A binder for this site on the DNA-protecting protein DprA from Clostridium has to cover greasy side chains while accommodating the charges around them. The surface is mostly loops, where prolines, aliphatic and aromatic residues lie among exposed backbone groups, lysines, arginines and glutamates.

The target sequence is: MVDLFKLWIITTEVSNNMKKYIYDEYHDFDTLRKMVINDNMTLLPKKIVEKFQKSYIKIEELAVEECKSIKDIHICTIYDIDYPISLLQYEDAPFGIFYKGGISTVNEKKNISIVGSRKCTRYGIDVTNSMVEQLSPYEINIVSGMAKGIDSVAHRAAIKNNINTIAVLGSGIDVIYPKENYRLYHEILDNGGCIISEFPLGTPPLSRNFPMRNRIISGMCELLVVTEGGEKSGTLITVGAALEQGKNIIVVPGSIFSSESKGTNKLIKDGAYVYTDIEDVLNLLNISRVSIDNKNITTVKSKLEERIYQVIDDNPIHIDKIIKLVDVDINRLYKLLFELQVKEEILCLSGNFYVRINK

The starting design, a 79-residue minibinder, is: MDELMEKLREGLGFDDVDEAYYMLYIVARYLKKKGEYDVDKAVEDVIESAAYNNDDYNEDKEEEIIEMLREFFEKYERQ

Folding the sequences together gives this model.
């Protein structure tokens, strides 16, 4: 059964900060309903109350008549263990997302986002297929947006090579678009993948949604791969988000005569990493080739890392408190906290709080 | 009615009439469920989506497409 409290909050068109406030303040569906619908004793601004009243009608309708249309749709908030960890570090992190399928894989493997032109060329298709095929020996997820072109090629290549794949939609999770990707949507789910959307149920794929969606594609990844993109490609918006988020970006070079390589070739001029073979990707992910045992590099903590790790437990702790407990400067502390996160031993939560990952 | 939808399919750049119907339907349904439905808003959202998403969107005939969309949504509103 879907969590009606989470559904109501996530569906309501208010800021992520307001969604968090409402979630923390009211705790459950009946309490919020009493304050907003039945009881005028609320201290909430009238505009906020009106938005919740509007969305309440939609939620009540879904609860009564369309239960089968929302079966298999789940909700994940920043407080849930399965929330994509990498998104928590950004101020514009979605408070909640809708998902279908296996969300826990998002945090279990390294995420590579592959994006590119909707009008992809044969070259772009071949490079994407080759790259994804060569990634099959490694523990990774392929993240993309299920758009026409490179996005679709990346998802299909992942499925073909038994690599997990995650689609982030620019529409409501129940709106499959483009229609030609109806099979792909279901193939992703049937192969243990995941479909994610920040948008309320029924949301059409409006152009203004895609920049918002793109920040999730970039924010989820450890590496953004751009295979093709023209000068004015929407793919470059995803690159912009990735740059703001401090992500590594690797691009596939192309012919100076190809319109679909003008954007990617420009990114190379601007300092993006260049794809020439799979080693370029593996090096940026810090992945050793198959049959090399490097576990001592990634699992051994220094004495200082161990002291920091011991201060962090199952209860979130603010970085200011960690600084007081450990005699180390702030810049070195941030570096060590990052290394512990890379080793998947701790999480950074909203507001610079840190908590242990329980294995 | 079928003639209108075929012209809309072509102008908006869809491969078939069922795709065109699907887009128009989801836009109208969504706006109605939000309590924000009006014909001009529905037309605007369809144009915005088709122009962005469809390679074969015919921007040269946009004024004609707008008029045809208004005709469609005015009938939908009466139903």
């Amino acid at each position: 059964m879907v969590d009606l409290f989470k559904l109501w909050i996530i569906t309501t068109e208010v800021s992520n900060n307001m969604k968090k406030y409402i979630y923390d303040e009211y705790h459950d569906f009946d309490t919020l309903r009493k304050m907003v619908i039945n009881d005028n004793m609320t201290l909430l601004p009238k505009k906020i109350v009106e938005k919740f009243q509007k969305s309440y009608i939609k939620i009540e309708e879904l609860a009564v008549e369309e239960c089968k249309s929302i079966k298999d749709i789940h909700i994940c908030t920043i407080y849930d263990i399965d929330y994509p960890i990498s998104l928590l570090q950004y101020e514009d992190a979605p408070f909640g997302i809708f998902y279908k399928g296996g969300i826990s894989t998002v945090n279990e493997k390294k995420n590579i986002s592959i994006v590119g032109s909707r009008k992809c060329t044969r070259y772009g298709i071949d490079v994407t297929n080759s790259m994804v095929e060569q990634l099959s020996p490694y523990e990774i997820n392929i993240v993309s947006g299920m758009a026409k072109g490179i996005d679709s090629v990346a998802h299909r290549a992942a499925i073909k090579n038994n690599i997990n794949t995650i689609a982030v939609l620019g529409s409501g999770i129940d709106v499959i678009y483009p229609k030609e990707n109806y099979r792909l949507y279901h193939e992703i789910l049937d192969n243990g993948g995941c479909i994610i959307s920040e948008f309320p149920l029924g949301t059409p794929p409006l152009s203004r949604n895609f920049p918002m969606r793109n920040r999730i594609i970039s924010g989820m990844c450890e590496l953004l791969v751009v295979t093709e993109g023209g000068e004015k490609s929407g793919t470059l918006i995803t690159v912009g988000a990735a740059l703001e988020q401090g992500k590594n970006i690797i691009v596939v070079p192309g012919s100076i005569f190809s319109s679909e390589s003008k954007g990617t070739n420009k990114l190379i001029k601007d300092g993006a990493y260049v794809y020439t073979d799979i080693e370029d990707v593996l090096n940026l992910l810090n992945i050793s080739r198959v049959s090399i045992d490097n576990k001592n590099i990634t699992t051994v903590k220094s004495k200082l890392e161990e002291r920091i790790y011991q201060v962090i437990d199952d209860n979130p702790i603010h970085i200011d408190k960690i600084i007081k407990l450990v005699d180390v400067d702030i810049n070195r502390l941030y570096k060590l906290l990052f290394e512990l996160q890379v080793k998947e031993e701790i999480l950074c939560l909203s507001g610079n709080f840190y908590v242990r990952i329980n294995k | 009615m079928d003639e209108l939808m075929e012209k809309l399919r072509e102008g908006l750049g869809f491969d078939d009439v069922d795709e065109a119907y699907y887009m128009l339907y989801i836009v109208a349904r969504y706006l109605k469920k939000k309590g924000e439905y009006d014909v001009d808003k529905a037309v605007e959202d369809v144009i915005e989506s088709a122009a962005y998403n469809n390679d074969d969107y015919n921007e040269d005939k946009e004024e004609e497409i707008i008029e045809m969309l208004r005709e469609f949504f005015e009938k939908y509103e009466r139903q």

All structures and binding outcomes here are computed predictions, and none comes from an experiment.

Step 1 concerns I26N with D55Q, and predicted binding worsens sharply. In the starting design, Ile26 in helix 2 rests against the target's Pro204, and the loop residue Asp55 lies against the target's Lys119. The variant cannot be placed reliably on the target. A polar amide is plausibly a poor partner for a proline ring, but the two mutations are not tested apart. Neither is kept.

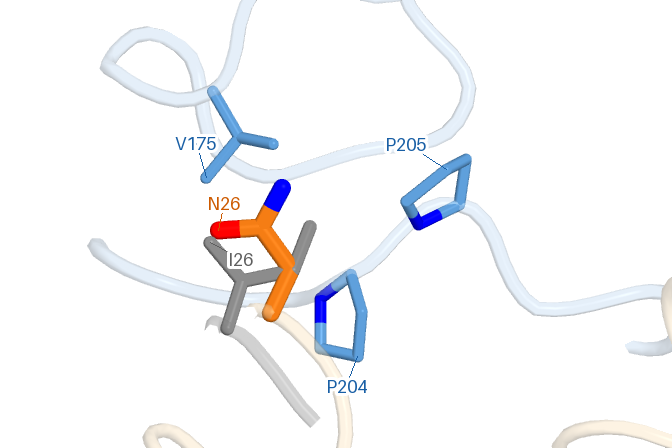
I26N beside target Val175, Pro204 and Pro205, with the old side chain gray, the new one orange and target residues blue. The close-ups each come from a single predicted structure, whose polar contacts are dashed; only those that persist from model to model count as bonds in the text.

Upon E48T and Y52L in step 2, the complex is predicted to form less readily. Both sit in binder helix 3, where Glu48 hydrogen-bonds to target Ser207 and pairs with Arg208, while Tyr52 lies against target Ser207 and Phe210. Shorter side chains may fall short of these partners, although no dependable bound structure emerges to show it. The starting design stays.

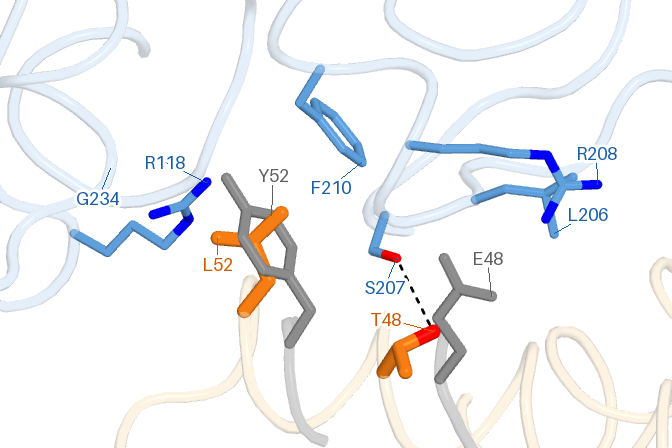
Y52L and E48T with target Arg118, Leu206, Ser207, Arg208 and Phe210.

For the D45T variant of step 3, we'd expect binding on par with the best design so far. The binder's Asp45, in helix 3, touches target Leu206 and forms a salt bridge with Arg208. Threonine gives up the bridge and only grazes Leu206, which suggests that this charge pair is dispensable in the starting design. The mutation is not adopted.

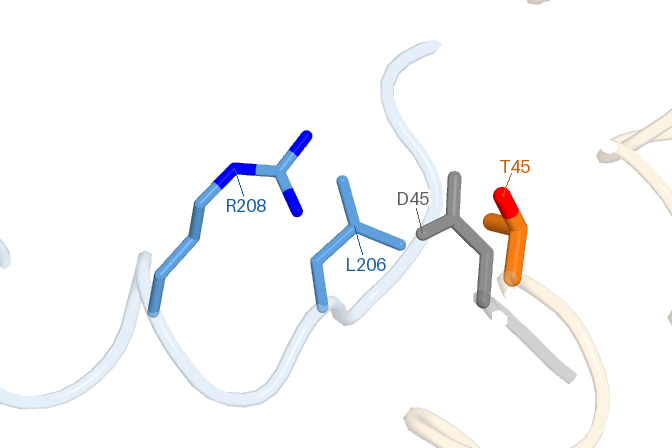
D45T with target Leu206 and Arg208.

Introduced together in step 4, Y52L and D55Y loosen predicted binding. The binder loses the aromatic ring that meets target Ser207 and Phe210, and gains a bulky one in the loop by target Lys119. Its placement becomes uncertain, and the pair is dropped. Y52L is shared with step 2, which casts suspicion on it without isolating it.

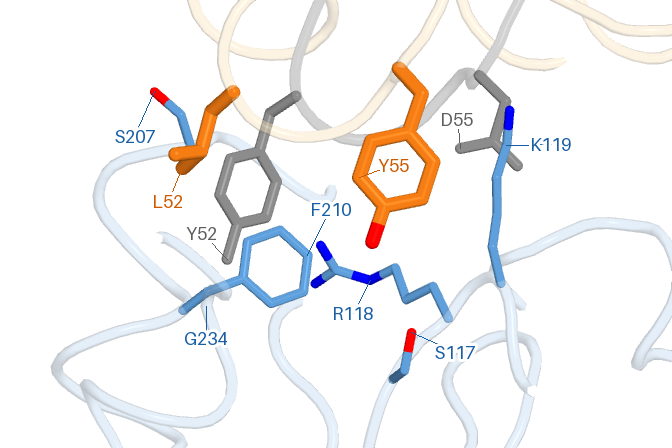
D55Y and Y52L with target Arg118, Lys119, Ser207 and Phe210.

Step 5, M23E, is a large predicted regression from the best design so far. Met23, in binder helix 2, nestles against the rings of target Tyr177 and Pro205. With glutamate there, no convincing complex is found, and the mutation is discarded. The likely reason is the cost of stripping water from a carboxylate to press it against a largely nonpolar surface.

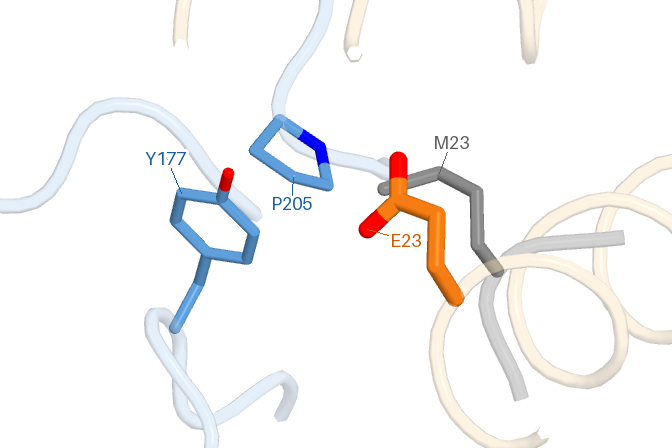
M23E with target Tyr177 and Pro205.

Step 6 concerns V27W with S49W, and modelled binding worsens. Val27 in binder helix 2 touches target Pro204, while Ser49 in helix 3 lies against target Leu206 and hydrogen-bonds to the Pro205 backbone. Tryptophans may simply be too large so close to this loop, but the variant has no trustworthy bound arrangement and either could be responsible. Both are left behind.

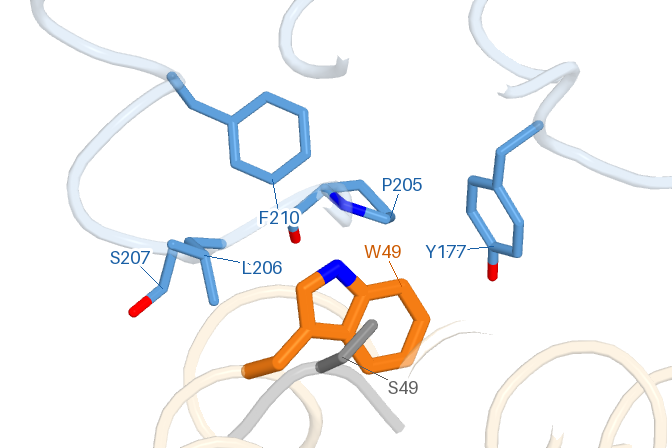
S49W with target Tyr177, Pro205, Leu206, Ser207 and Phe210.

Upon I26Q and E48Q in step 7, the complex is expected to form far less readily. The binder puts an amide where Ile26 meets target Pro204, and loses the charge with which Glu48 pairs with target Arg208. The new contacts cannot be read with confidence. As in step 1, a polar residue at 26 accompanies a large loss, hinting that this position needs a hydrocarbon side chain. The starting design stands.

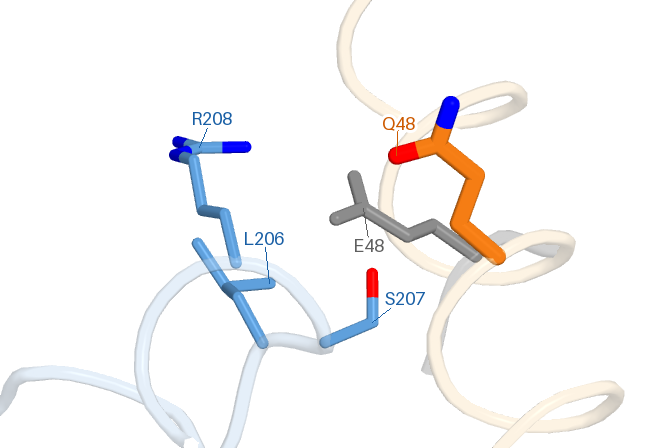
E48Q with target Leu206, Ser207 and Arg208.

For V27I in step 8, we'd expect binding to match the best design so far. The extra carbon lets this helix 2 residue reach target Leu206 while staying on Pro204, but the binder's Glu48 loses its hydrogen bond to the backbone of target Arg208. A slightly larger aliphatic residue seems to fit without net benefit, and valine remains.

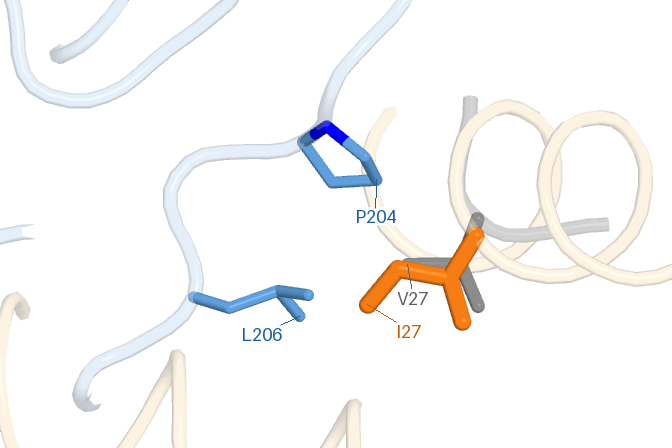
V27I with target Pro204 and Leu206.

Engineered into the best design so far in step 9, N53L tightens predicted binding. Asn53, in binder helix 3, touches target Tyr177 and hydrogen-bonds to the Pro205 backbone. Leucine gives up that bond and lies against both Tyr177 and Phe210, aromatic surroundings that probably suit it better than an amide. Nearby, the binder's Ser49 gains a hydrogen bond to the backbone of target Ser207, while its Glu48 loses some of its hold on target Ser207 and Arg208. N53L is carried forward.

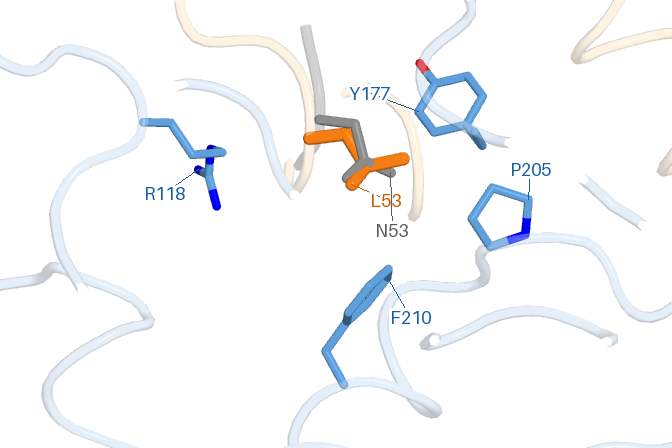
N53L with target Arg118, Tyr177, Pro205 and Phe210.

Step 10, Y30W with D55P, is a predicted improvement on the N53L design. In binder helix 2, tryptophan keeps tyrosine's contacts with target Gly202, Thr203 and Pro204 and extends to Pro200. The binder's Asp55 by now has a salt bridge to target Arg118, which proline trades for packing against that residue while still touching Lys119. The binder's Glu19 and Asn54 also gain contacts with target Tyr177. Broader ring coverage or a stiffer loop could explain the gain, and both mutations are kept.

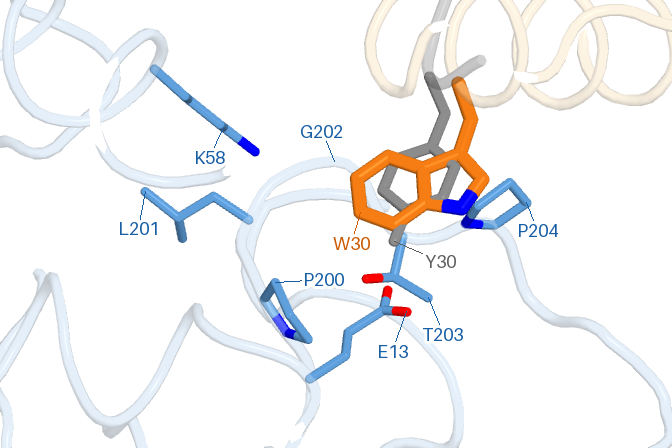
Y30W with target Pro200, Leu201, Gly202, Thr203 and Pro204.

Step 11 concerns I26V with K41L, and computed binding holds. The binder's Val26 stays on target Pro204 and adds Val175, while its Tyr22 engages target Val175 and the Ile176 backbone. In helix 3, replacing Lys41 removes a positive charge near target Arg208, but leucine finds no lasting partner. These seemingly helpful changes bring no clear gain, and the pair is set aside.

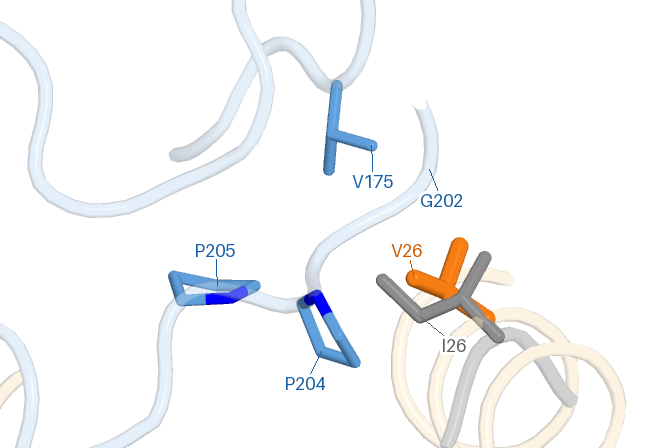
I26V with target Val175, Gly202, Pro204 and Pro205.

Upon I26V alone in step 12, the complex is predicted to form about as readily as before. The same contacts with target Val175 and Ile176 appear, and the binder's Ser49 hydrogen-bonds to the backbone of target Pro205. Valine presumably substitutes well because it remains branched and nonpolar. The step 10 design stays in place.

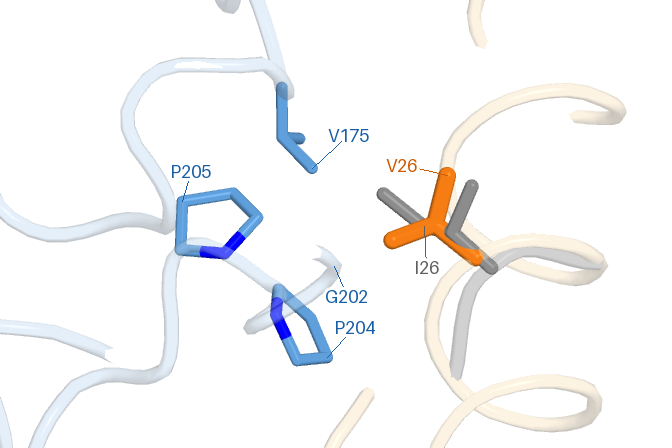
I26V as a single mutation, beside target Val175, Gly202, Pro204 and Pro205.

For D45L in step 13, we'd expect weaker binding than for the best design so far. Leucine still touches target Leu206 but cannot pair with Arg208, and the binder's Trp30 exchanges its contact with target Gly202 for one with Leu206. Threonine loses the same salt bridge harmlessly in step 3, so charge alone is an incomplete explanation. Leucine may disturb neighboring packing, or the bridge may matter more in this later design. Asp45 is retained.

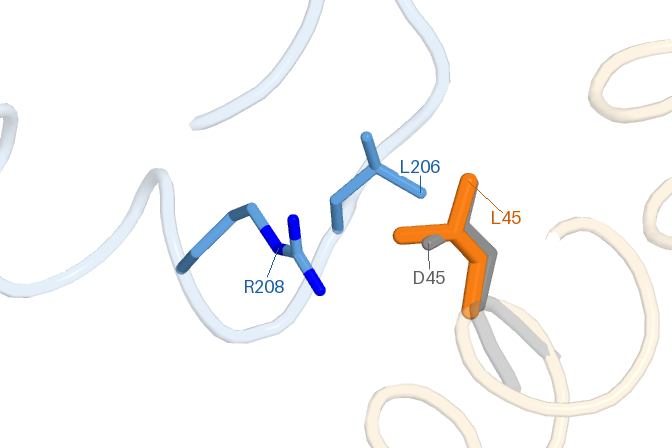
D45L with target Leu206 and Arg208.

Introduced in step 14, E63D preserves predicted binding. This position in binder helix 4 has no persistent contact with the target as either residue, and the mutation shortens the side chain without changing its charge. It is not taken forward.

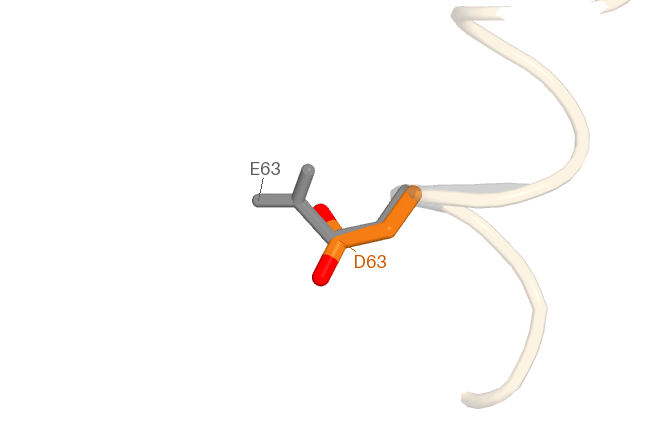
E63D, with no target residue near enough to be drawn.

Step 15, E6R with I26V, is a computed improvement on the best design so far. The binder's Val26 again meets target Val175 and Pro204, with the same neighboring gains as in step 12. Because I26V alone is neutral on this background, the difference points to E6R, by itself or in combination. Yet position 6, in binder helix 1, has no stable target partner before or after, so the contacts do not explain the result. Both mutations are carried forward.

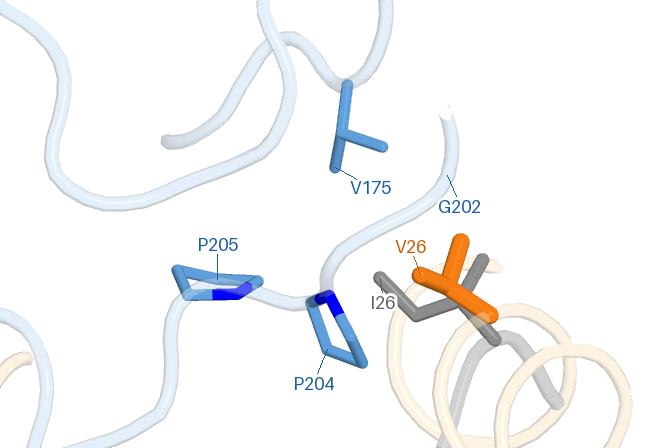
I26V among target Val175, Gly202, Pro204 and Pro205.

Step 16 concerns F14A with Y25E, and predicted binding holds. The binder's loop residue Phe14 touches target Tyr177, a contact that alanine loses, while position 25 in helix 2 stays out of the interface. A new salt bridge between binder Glu19 and target Lys148 may compensate, or Phe14 may contribute little. Neither mutation is kept.

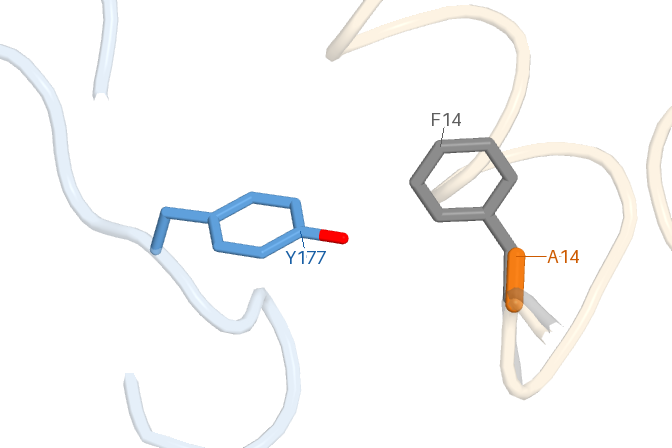
F14A with target Tyr177.

Upon G11Y in step 17, the modelled complex forms less readily. Neither residue at this position in binder helix 1 engages the target consistently, so the contacts offer no explanation. Glycine may permit a backbone shape or close internal packing that tyrosine cannot, and it stays.

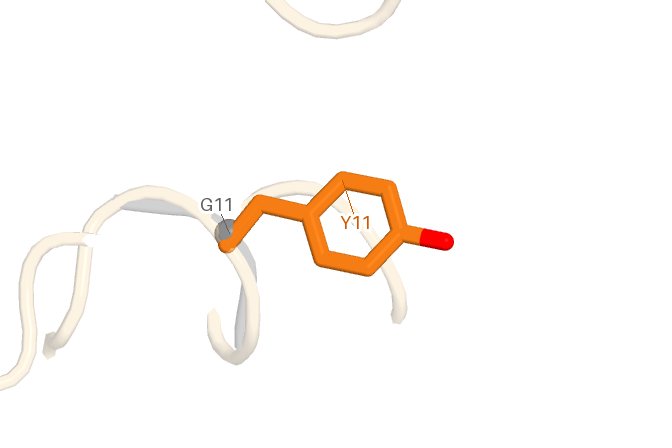
G11Y, with no target residue near enough to be drawn.

The best design overall is that of step 15, carrying E6R, I26V, Y30W, N53L and D55P. It is predicted to bind far better than the starting design, through a confidently modelled interface.

Its sequence is: MDELMRKLREGLGFDDVDEAYYMLYVVARWLKKKGEYDVDKAVEDVIESAAYLNPDYNEDKEEEIIEMLREFFEKYERQ

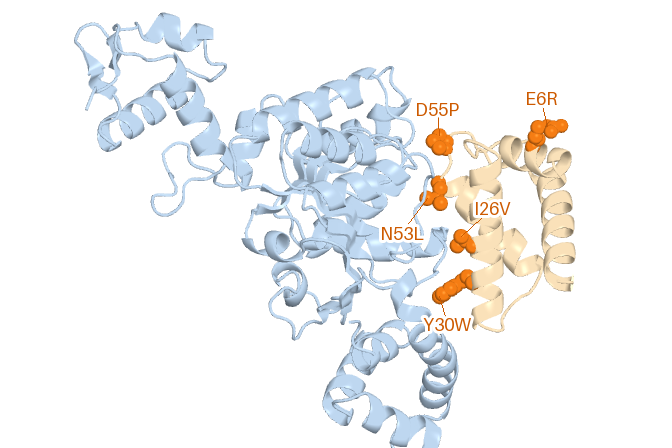
The final complex, with the target pale blue, the binder pale orange and side chains that differ from the start as orange spheres.

The predictions favor a nonpolar center laid over the target's Tyr177, Pro204, Pro205 and Phe210. In binder helix 2, that means methionine at 23 and compact aliphatic residues at 26 and 27. In helix 3, it means leucine at 53, probably supported by an aromatic residue at 52 and a small hydrogen-bonding one at 49. Tryptophan at 30, along the target loop from Pro200 to Pro204, and proline at 55, against target Arg118 and Lys119, are favored as a pair. Arginine at 6 is favored alongside Val26, for reasons the interface does not reveal.

At the rim, the favored design sets acids against the target's basic residues: Asp15 with Lys148, Asp16 and Asp18 with Lys179, Glu36 with Lys54, and Asp45 with Arg208, though only the last is probed by mutation. The predictions argue against glutamate at binder position 23, leucine at 45 and tyrosine at 11. With less certainty, because the mutations come in pairs, they also disfavor polar residues at 26, tryptophans at 27 and 49, and loss of the ring at 52.